The target was DNA-directed RNA polymerase subunit Rpo11 from Pyrobaculum aerophilum.

Target sequence: MSPVLRLEILKLDDKYLELKAKGETYTLFSPLVEYLSNDPDVEYVQFDVDHPLQENAYFKLKVKRGNPLEAIQRAVNAILSDLEELERGFFS

Starting antibody Fv, with heavy (HC) and light (LC) chains each numbered sequentially: VH: QVQLVQSGAEVKKPGASVKVSCKAFGYTSTLDVIHWVRQAPGQGLEWVGWIIWAVGKTNYAQKFQGRVTMTRDTSISTAYMELSRLRSDDTAVYYCARSTLFIFAFGIWGQGTMVTVSS VL: DIQMTQSPSSVSASVGDRVTIACRASESIRYDLNWYQQRPGKAPQLLIYAAKRLQSGVPSRFSGSGSGTDFTLTINSLQPEDFATYYCQQDYSARLTFGGGTKLEIK

Backbone model:
């Protein structure tokens, strides 16, 4: 079965965001982690899978400055400006 | 396809409160963010705040802190904006709009709700 | 809060003209800039996101450019239906702000 990407907010506070992800996760999160890891306002970013069979994956983001939604928006906007055709995953 | 349908026009006196509803038709995503934007007659767009659908967390423009409350009822797919201690300069069309959590570009808008504050 | 300044506040142009509308942010917002069109009596509609990406269904005569603090919306070969007010909006901050709008009048 080819699962649709599903995202769930596990935690969101002033400096931290944690998402749980199911489905095709690397297409979205690989570029996101790359851009965020180079952001000077990001303390750390991680994308981990729960089990070798990849039932669940977890995206974790901590920021030094601002809030995590701002950092994500900067990364997404940069990806959309620099890369072809990631639009469908970020819009609807 | 998703549509946002808002409650009808309201006429209020200064000092009162108003609660505008925004019902989503179609399906909603756990990553939806509902924004409220107002427009006074002949004026530009002014962002009021947002609410994250899945968790109910909010963020408000500074000028509305303490006067606005945004809520949602997931069981009926409806978001609400309540504005209290109304004054005449709150007269405006109030829009709800939707974005995803990843990018706060408003791709879907409600039809607007006129709120008139007069004595 | 990040201030968005649009110029000009209004512009008159003829069908077929090229029109450029400017939006300036009070601090760098990188690429976090969206454009909307609002026709009289209607809700706004998204035209452009991420500074230069065209929303689905928007005619190719619309284009966006810029990054950092200075952004432009360009309408090539202006059509009668482009009579509207145009707004920029930043999503760099969690507290969103709109520009003051540019009213486009067709001669």
């Amino acid at each position: 079965m080819s699962p649709v990407l599903r995202l769930e907010i596990l935690k969101l506070d002033d400096k931290y965001l944690e998402l749980k992800a199911k489905g095709e996760t690397y297409t979205l999160f690989s570029p996101l982690v790359e851009y965020l890891s180079n952001d000077p306002d990001v303390e750390y970013v991680q994308f981990d899978v729960d089990h070798p069979l990849q039932e669940n994956a977890y995206f974790k983001l901590k920021v030094k400055r601002g809030n995590p939604l701002e950092a994500i928006q900067r990364a997404v906007n940069a990806i959309l400006s620099d890369l072809e055709e990631l639009e469908r995953g970020f819009f609807s | 396809q998703v549509q946002l349908v808002q409650s009808g026009a309201e006429v209020k006196k200064p000092g009162a409160s108003v609660k505008v509803s925004c019902k989503a038709f179609g399906y909603t995503s756990t990553l939806d963010v509902i924004h409220w934007v107002r427009q006074a007659p002949g004026q530009g767009l002014e962002w009021v705040g947002w609410i994250i659908w899945a968790v109910g967390k909010t963020n408000y423009a500074q000028k509305f802190q303490g006067r606005v409350t945004m809520t949602r009822d997931t069981s009926i797919s409806t978001a609400y904006m309540e504005l209290s201690r109304l004054r005449s300069d709150d007269t405006a069309v109030y829009y709800c709009a939707r974005s995803t959590l990843f990018i706060f570009a408003f791709g879907i808008w409600g039809q607007g709700t006129m709120v008139t504050v007069s004595s | 809060d990040i201030q968005m300044t649009q110029s000009p506040s209004s512009v008159s142009a003829s069908v077929g003209d090229r029109v450029t509308i400017a939006c300036r942010a009070s601090e760098s917002i990188r690429y976090d800039l969206n454009w909307y069109q609002q026709r009289p009596g209607k809700a706004p509609q998204l035209l452009i996101y991420a500074a230069k990406r065209l929303q689905s269904g928007v005619p190719s005569r619309f284009s966006g450019s810029g990054s950092g603090t200075d952004f432009t919306l360009t309408i090539n070969s202006l059509q009668p239906e482009d009579f509207a007010t145009y707004y920029c909006q930043q999503d760099y901050s969690a507290r969103l702000t709109f520009g003051g709008g540019t009213k486009l009048e067709i001669k």

All structures, and all verdicts on whether a swap improved, impaired or maintained binding, came from computation rather than measurement.

Trial 1 combined HC p.Leu31Ile/p.Trp50Tyr with LC p.Asp32Arg. HC Leu31 had rested on target Leu7 and Ile9, and HC Trp50 on target Leu69, while LC Asp32 had hydrogen-bonded to target Asn77. The variant scored far below the starting design, which remained the parent sequence. No reliable pose emerged to explain the loss.

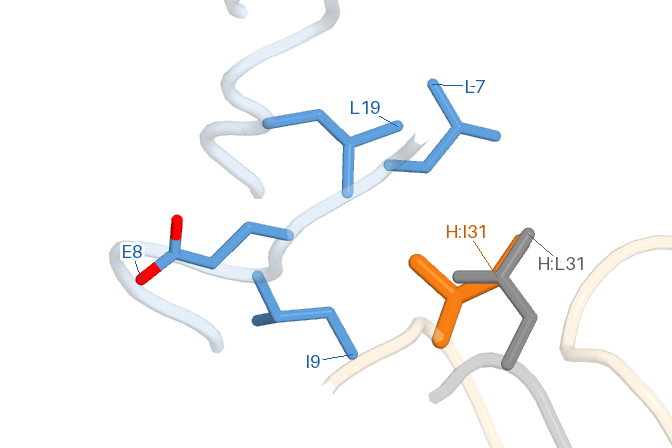
HC p.Leu31Ile beside target Leu7, Glu8, Ile9 and Leu19, with the old side chain gray, the new one orange and target residues blue. Each close-up shows one of several predicted models, with close polar atoms joined by dashes; a bond that most other predictions lack is treated as absent in the text.

Trial 2 introduced LC p.Tyr31Ser/p.Ala50Ile/p.Arg53Phe. The original residues had together covered Asn77, Ala78, Leu80 and Ser81 on a target helix, with the arginine hydrogen-bonding to the backbone of target Leu80 and Leu83. The set was predicted to be severely damaging. The binder could not be placed with confidence, so disruption of this helical contact was only a plausible cause.

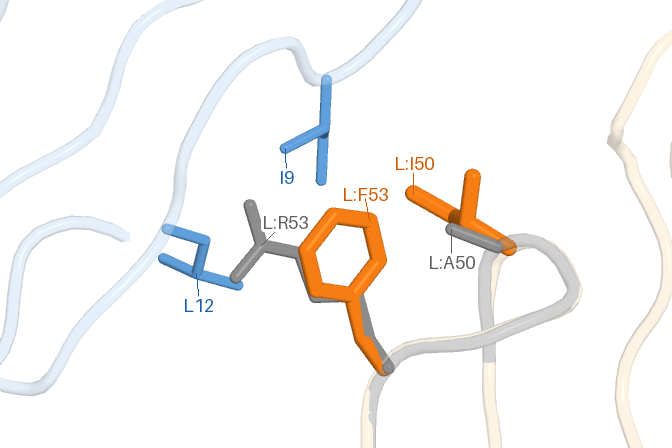
LC p.Ala50Ile/p.Arg53Phe near target Ile9 and Leu12, with the parent superimposed on the variant's pose.

In trial 3, HC p.Thr30Ile replaced a hydrogen-bond partner of the target Leu7 backbone, and LC p.Tyr92Gln replaced a ring lying against target Arg74. The calculation strongly disfavored the pair. The pose was too uncertain to implicate either swap.

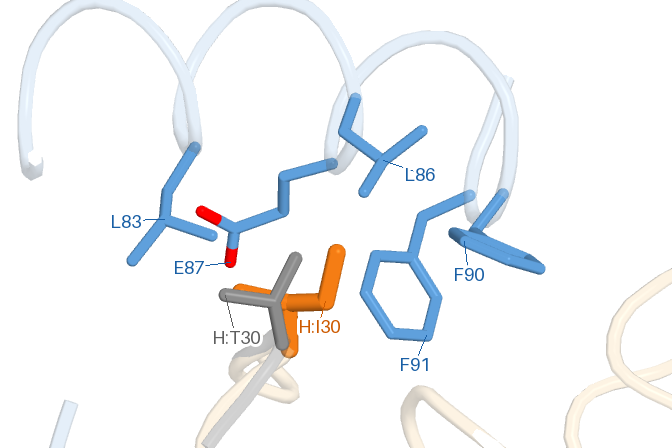
HC p.Thr30Ile near target Leu83, Leu86, Glu87, Phe90 and Phe91, with the parent superimposed on the variant's pose.

Trial 4 joined HC p.Phe102Ile to LC p.Asp32Gln/p.Tyr49Arg. The phenylalanine had sat among target Leu7, Leu19, Leu28, Ile72 and Val76, the aspartate against target Asn77, and the framework tyrosine on target Leu80. Binding was predicted to weaken greatly. No dependable pose resulted, although isoleucine might have underfilled the hydrophobic site and arginine might have suited a leucine neighbor poorly.

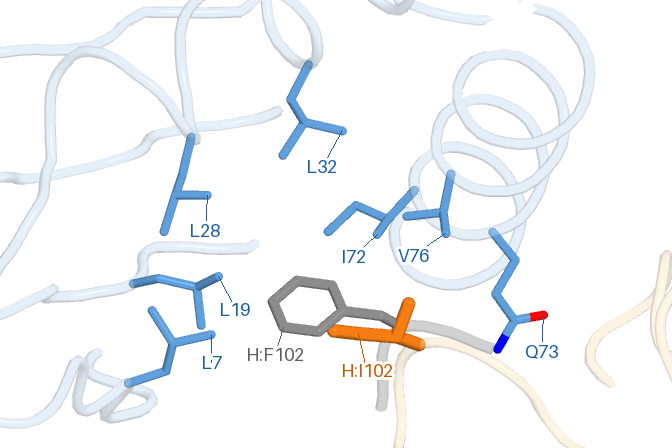
HC p.Phe102Ile among target Leu7, Leu19, Leu28, Ile72 and Val76.

Trial 5 comprised HC p.Thr30Asp/p.Leu101Ile and LC p.Ser93Thr. HC Thr30 had bonded to the target Leu7 backbone, HC Leu101 in CDR-H3 had contacted target Ile9 and Leu69, and LC Ser93 had grazed target Glu70. This variant scored far above the parent sequence and replaced it. HC Ile101 retained target Leu69 and made a backbone hydrogen bond with target Gln73, while LC Arg53 gained a salt bridge to target Glu84. These bonds may have outweighed placing HC Asp30 against the like-charged target Glu8. LC Thr93 remained peripheral.

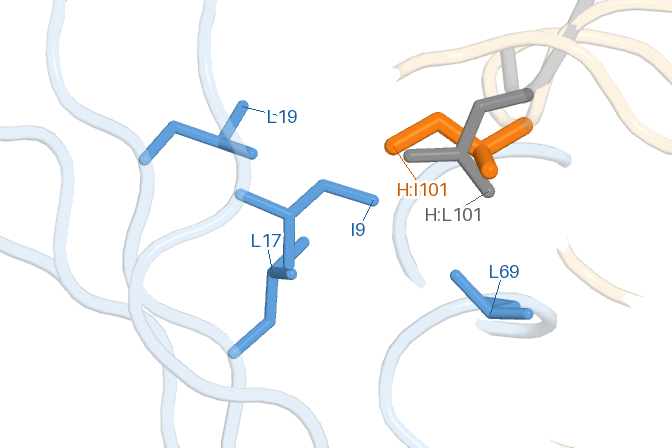
HC p.Leu101Ile with target Ile9, Leu17, Leu19 and Leu69.

Trial 6 paired HC p.Lys57Arg with LC p.Tyr31His. The lysine had touched target Leu12 and formed a salt bridge with Asp14; the tyrosine had covered target Asn77, Ala78 and Ser81. The swaps were predicted to be tolerated, without benefit, and were not kept. Arginine preserved the lysine's contacts and reached target Asp13, whereas histidine lost target Ala78. Conserving the charge and the ring probably explained the similar result.

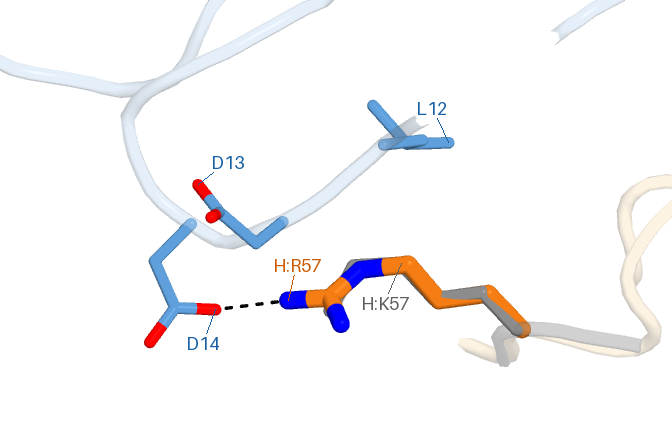
HC p.Lys57Arg beside target Leu12, Asp13 and Asp14.

Trial 7 applied HC p.Asp30Glu, next to target Glu8, and LC p.Arg53Asn, where arginine had lain on target Leu80 and paired with Glu84. The combination was predicted to be very harmful. HC Glu30 still faced a like charge, LC Asn53 scarcely reached the helix, and HC Phe102 lost target Val76. Removal of the long cationic side chain and its salt bridge seemed the likeliest cause.

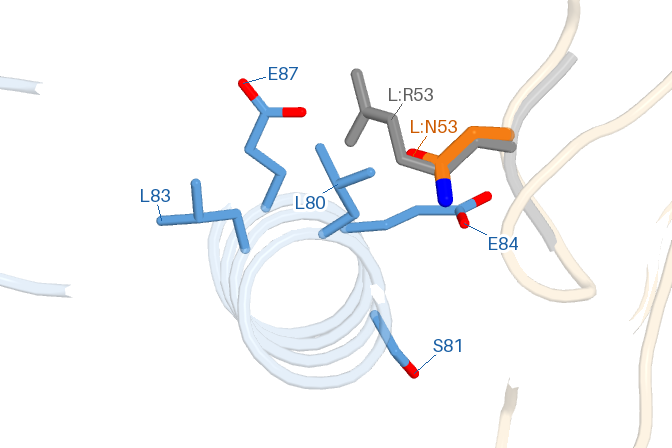
LC p.Arg53Asn opposite target Leu80, Ser81, Glu84 and Glu87.

Trial 8 tested HC p.Ile52Trp with LC p.Asp32Gln. The isoleucine had touched target Leu12, and the aspartate had contacted target Arg74 and hydrogen-bonded to Asn77. The result scored far below the parent sequence. Tryptophan spread across target Ile9, Leu12, Leu17 and Leu69, but HC Leu31 lost target Ile9, HC Phe102 lost target Leu7, and glutamine lacked the aspartate's hydrogen bond. Crowding, the missing bond or both may have been responsible.

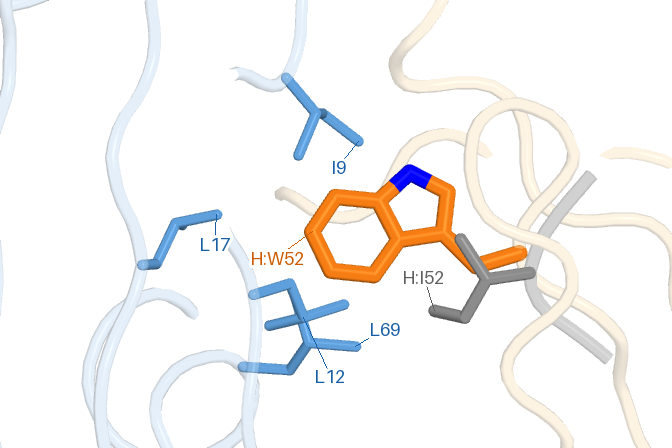
HC p.Ile52Trp with target Ile9, Leu12, Leu17 and Leu69.

In trial 9, LC p.Asp32His/p.Ala94Lys altered the same aspartate and a CDR-L3 alanine whose backbone bonded to target Glu70. The pair was disfavored by the calculation. Lysine kept that bond but formed no salt bridge. Histidine lay against target Gln73, Arg74 and Asn77 without hydrogen bonding, which may have contributed, as may the separation of HC Trp50 and Val55 from target Leu69 and Ile9.

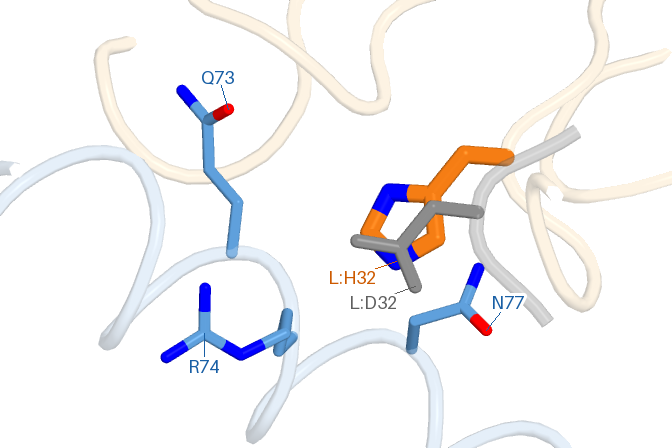
LC p.Asp32His beside target Gln73, Arg74 and Asn77.

Trial 10 combined HC p.Asp32Tyr/p.Ile101Leu with LC p.Asp91Asn. HC Asp32 had made no stable contact, HC Ile101 had engaged target Leu69 and Gln73, and LC Asp91 had brushed target Gln73 and Asn77. The variant scored about level with the parent sequence, which was retained. Leucine kept the backbone bond and regained target Ile9, asparagine bonded to target Asn77, and tyrosine found no steady partner. Either aliphatic isomer therefore appeared workable at HC 101.

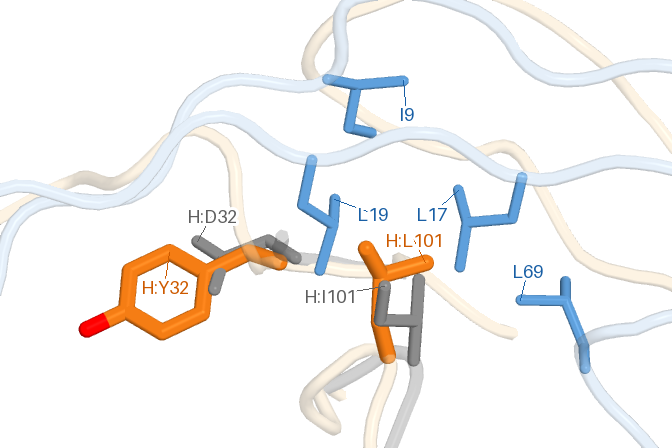
HC p.Asp32Tyr/p.Ile101Leu with target Ile9, Leu17, Leu19 and Leu69.

Trial 11 introduced HC p.Ile52Leu/p.Val55Ile and LC p.Asp32Asn, at positions that had contacted target Leu12, Ile9 and the Arg74–Asn77 patch, respectively. These swaps were predicted to weaken binding. The HC residues traded partners, and asparagine bonded to the target Gln73 backbone instead of Asn77. Like glutamine and histidine, it failed to reproduce the aspartate's bond, suggesting that this bond mattered, although LC Asp32 was never changed alone.

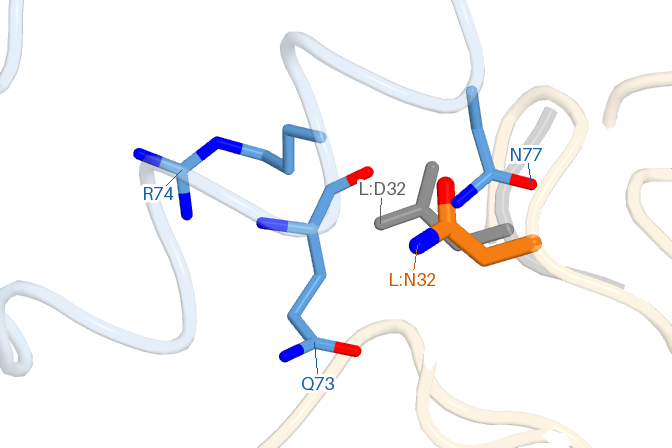
LC p.Asp32Asn beside target Gln73, Arg74 and Asn77.

Trial 12 examined LC p.Asp91Thr/p.Ala94Thr. The aspartate had only skimmed target Gln73 and Asn77, while the alanine had met target Glu70. Predicted to be advantageous, both swaps entered the parent sequence. LC Thr94 kept the backbone bond to target Glu70, added a side-chain hydrogen bond to it and reached target Asn67. Its hydroxyl offered a plausible explanation, but LC Thr91, though still marginal, also removed a charge, and the effects were not separated.

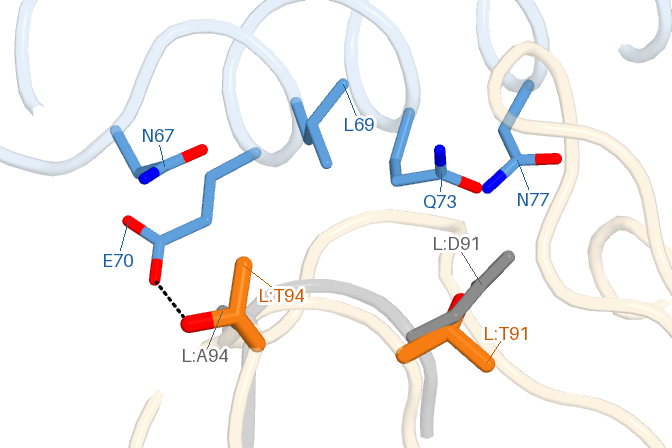
LC p.Asp91Thr/p.Ala94Thr with target Asn67, Glu70, Gln73 and Asn77.

Trial 13 made the swaps HC p.Asp30Phe/p.Ile52Leu. By then the aspartate only brushed target Leu7, Glu8 and Ile9, and the isoleucine only grazed target Ile9, Leu12 and Leu69. The change was predicted to be harmless but no improvement, and was dropped. Phenylalanine settled on target Leu7 and Glu8, and leucine on target Leu69. Hydrophobic contacts lost by HC Val55, Lys57 and Ile101 possibly offset these gains.

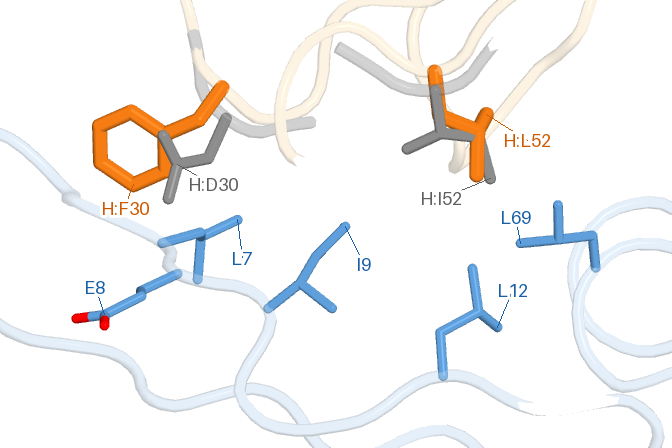
HC p.Asp30Phe/p.Ile52Leu with target Leu7, Glu8, Ile9, Leu12 and Leu69.

Trial 14 tested HC p.Lys57Tyr/p.Ile103Leu. The lysine had contacted target Leu12 and paired with Asp14, and the isoleucine had touched target Val76. The calculation slightly favored this variant, and it was adopted. Tyrosine stayed on target Leu12 and exchanged the salt bridge for a hydrogen bond, leucine extended to target Leu80, and LC Arg53 gained a salt bridge to target Glu87. Broader coverage of the helix may have supplied the small advantage.

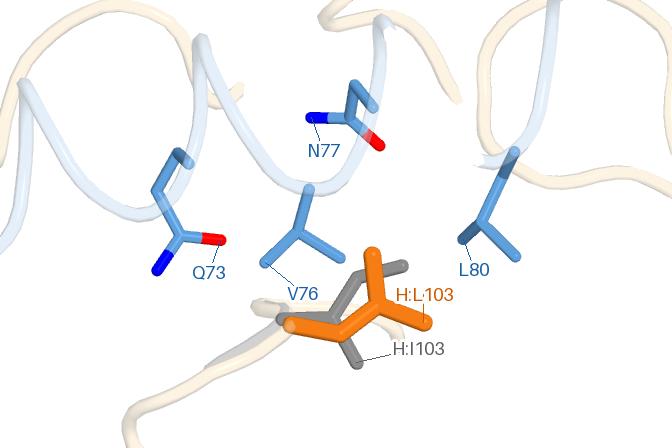
HC p.Ile103Leu against target Gln73, Val76, Asn77 and Leu80.

The best design overall thus carried HC p.Thr30Asp/p.Lys57Tyr/p.Leu101Ile/p.Ile103Leu and LC p.Asp91Thr/p.Ser93Thr/p.Ala94Thr. It scored far above the start, and its interface was predicted with confidence.

Final sequence: VH: QVQLVQSGAEVKKPGASVKVSCKAFGYTSDLDVIHWVRQAPGQGLEWVGWIIWAVGYTNYAQKFQGRVTMTRDTSISTAYMELSRLRSDDTAVYYCARSTIFLFAFGIWGQGTMVTVSS VL: DIQMTQSPSSVSASVGDRVTIACRASESIRYDLNWYQQRPGKAPQLLIYAAKRLQSGVPSRFSGSGSGTDFTLTINSLQPEDFATYYCQQTYTTRLTFGGGTKLEIK

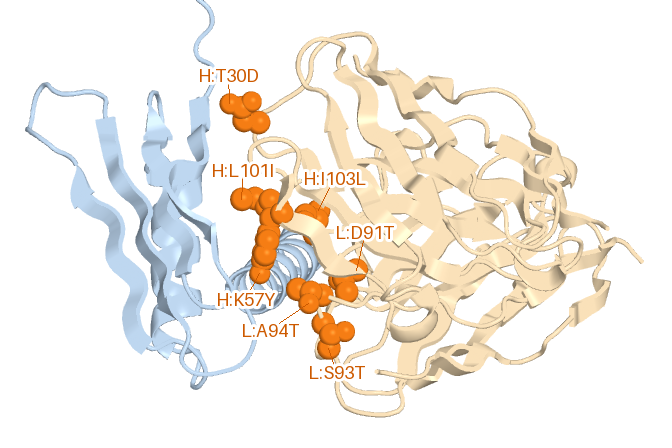
The final complex, with the target pale blue, the binder pale orange and side chains differing from the start as orange spheres.

Taken together, the predictions favored hydrophobic HC residues alongside specific polar LC contacts, although no swap was tested singly. The preferred HC placed aromatic Phe102 among target Leu7, Leu19, Phe29 and Leu32, with aliphatic residues at HC 101 and 103 covering target Leu69, Val76 and Leu80. Modest aliphatic side chains at HC 31, 52 and 55 suited target Leu7, Ile9 and Leu12, while HC 57 accepted tyrosine, lysine or arginine as a partner for target Asp14.

On the LC, the calculation favored Asp32 for target Asn77, Arg53 for target Glu84 and Glu87, and Thr94 for target Glu70, with rings retained at LC 31, 49 and 92. It argued against combinations that replaced LC Asp32 or Arg53, removed those rings, shrank HC Phe102 or put tryptophan at HC 52.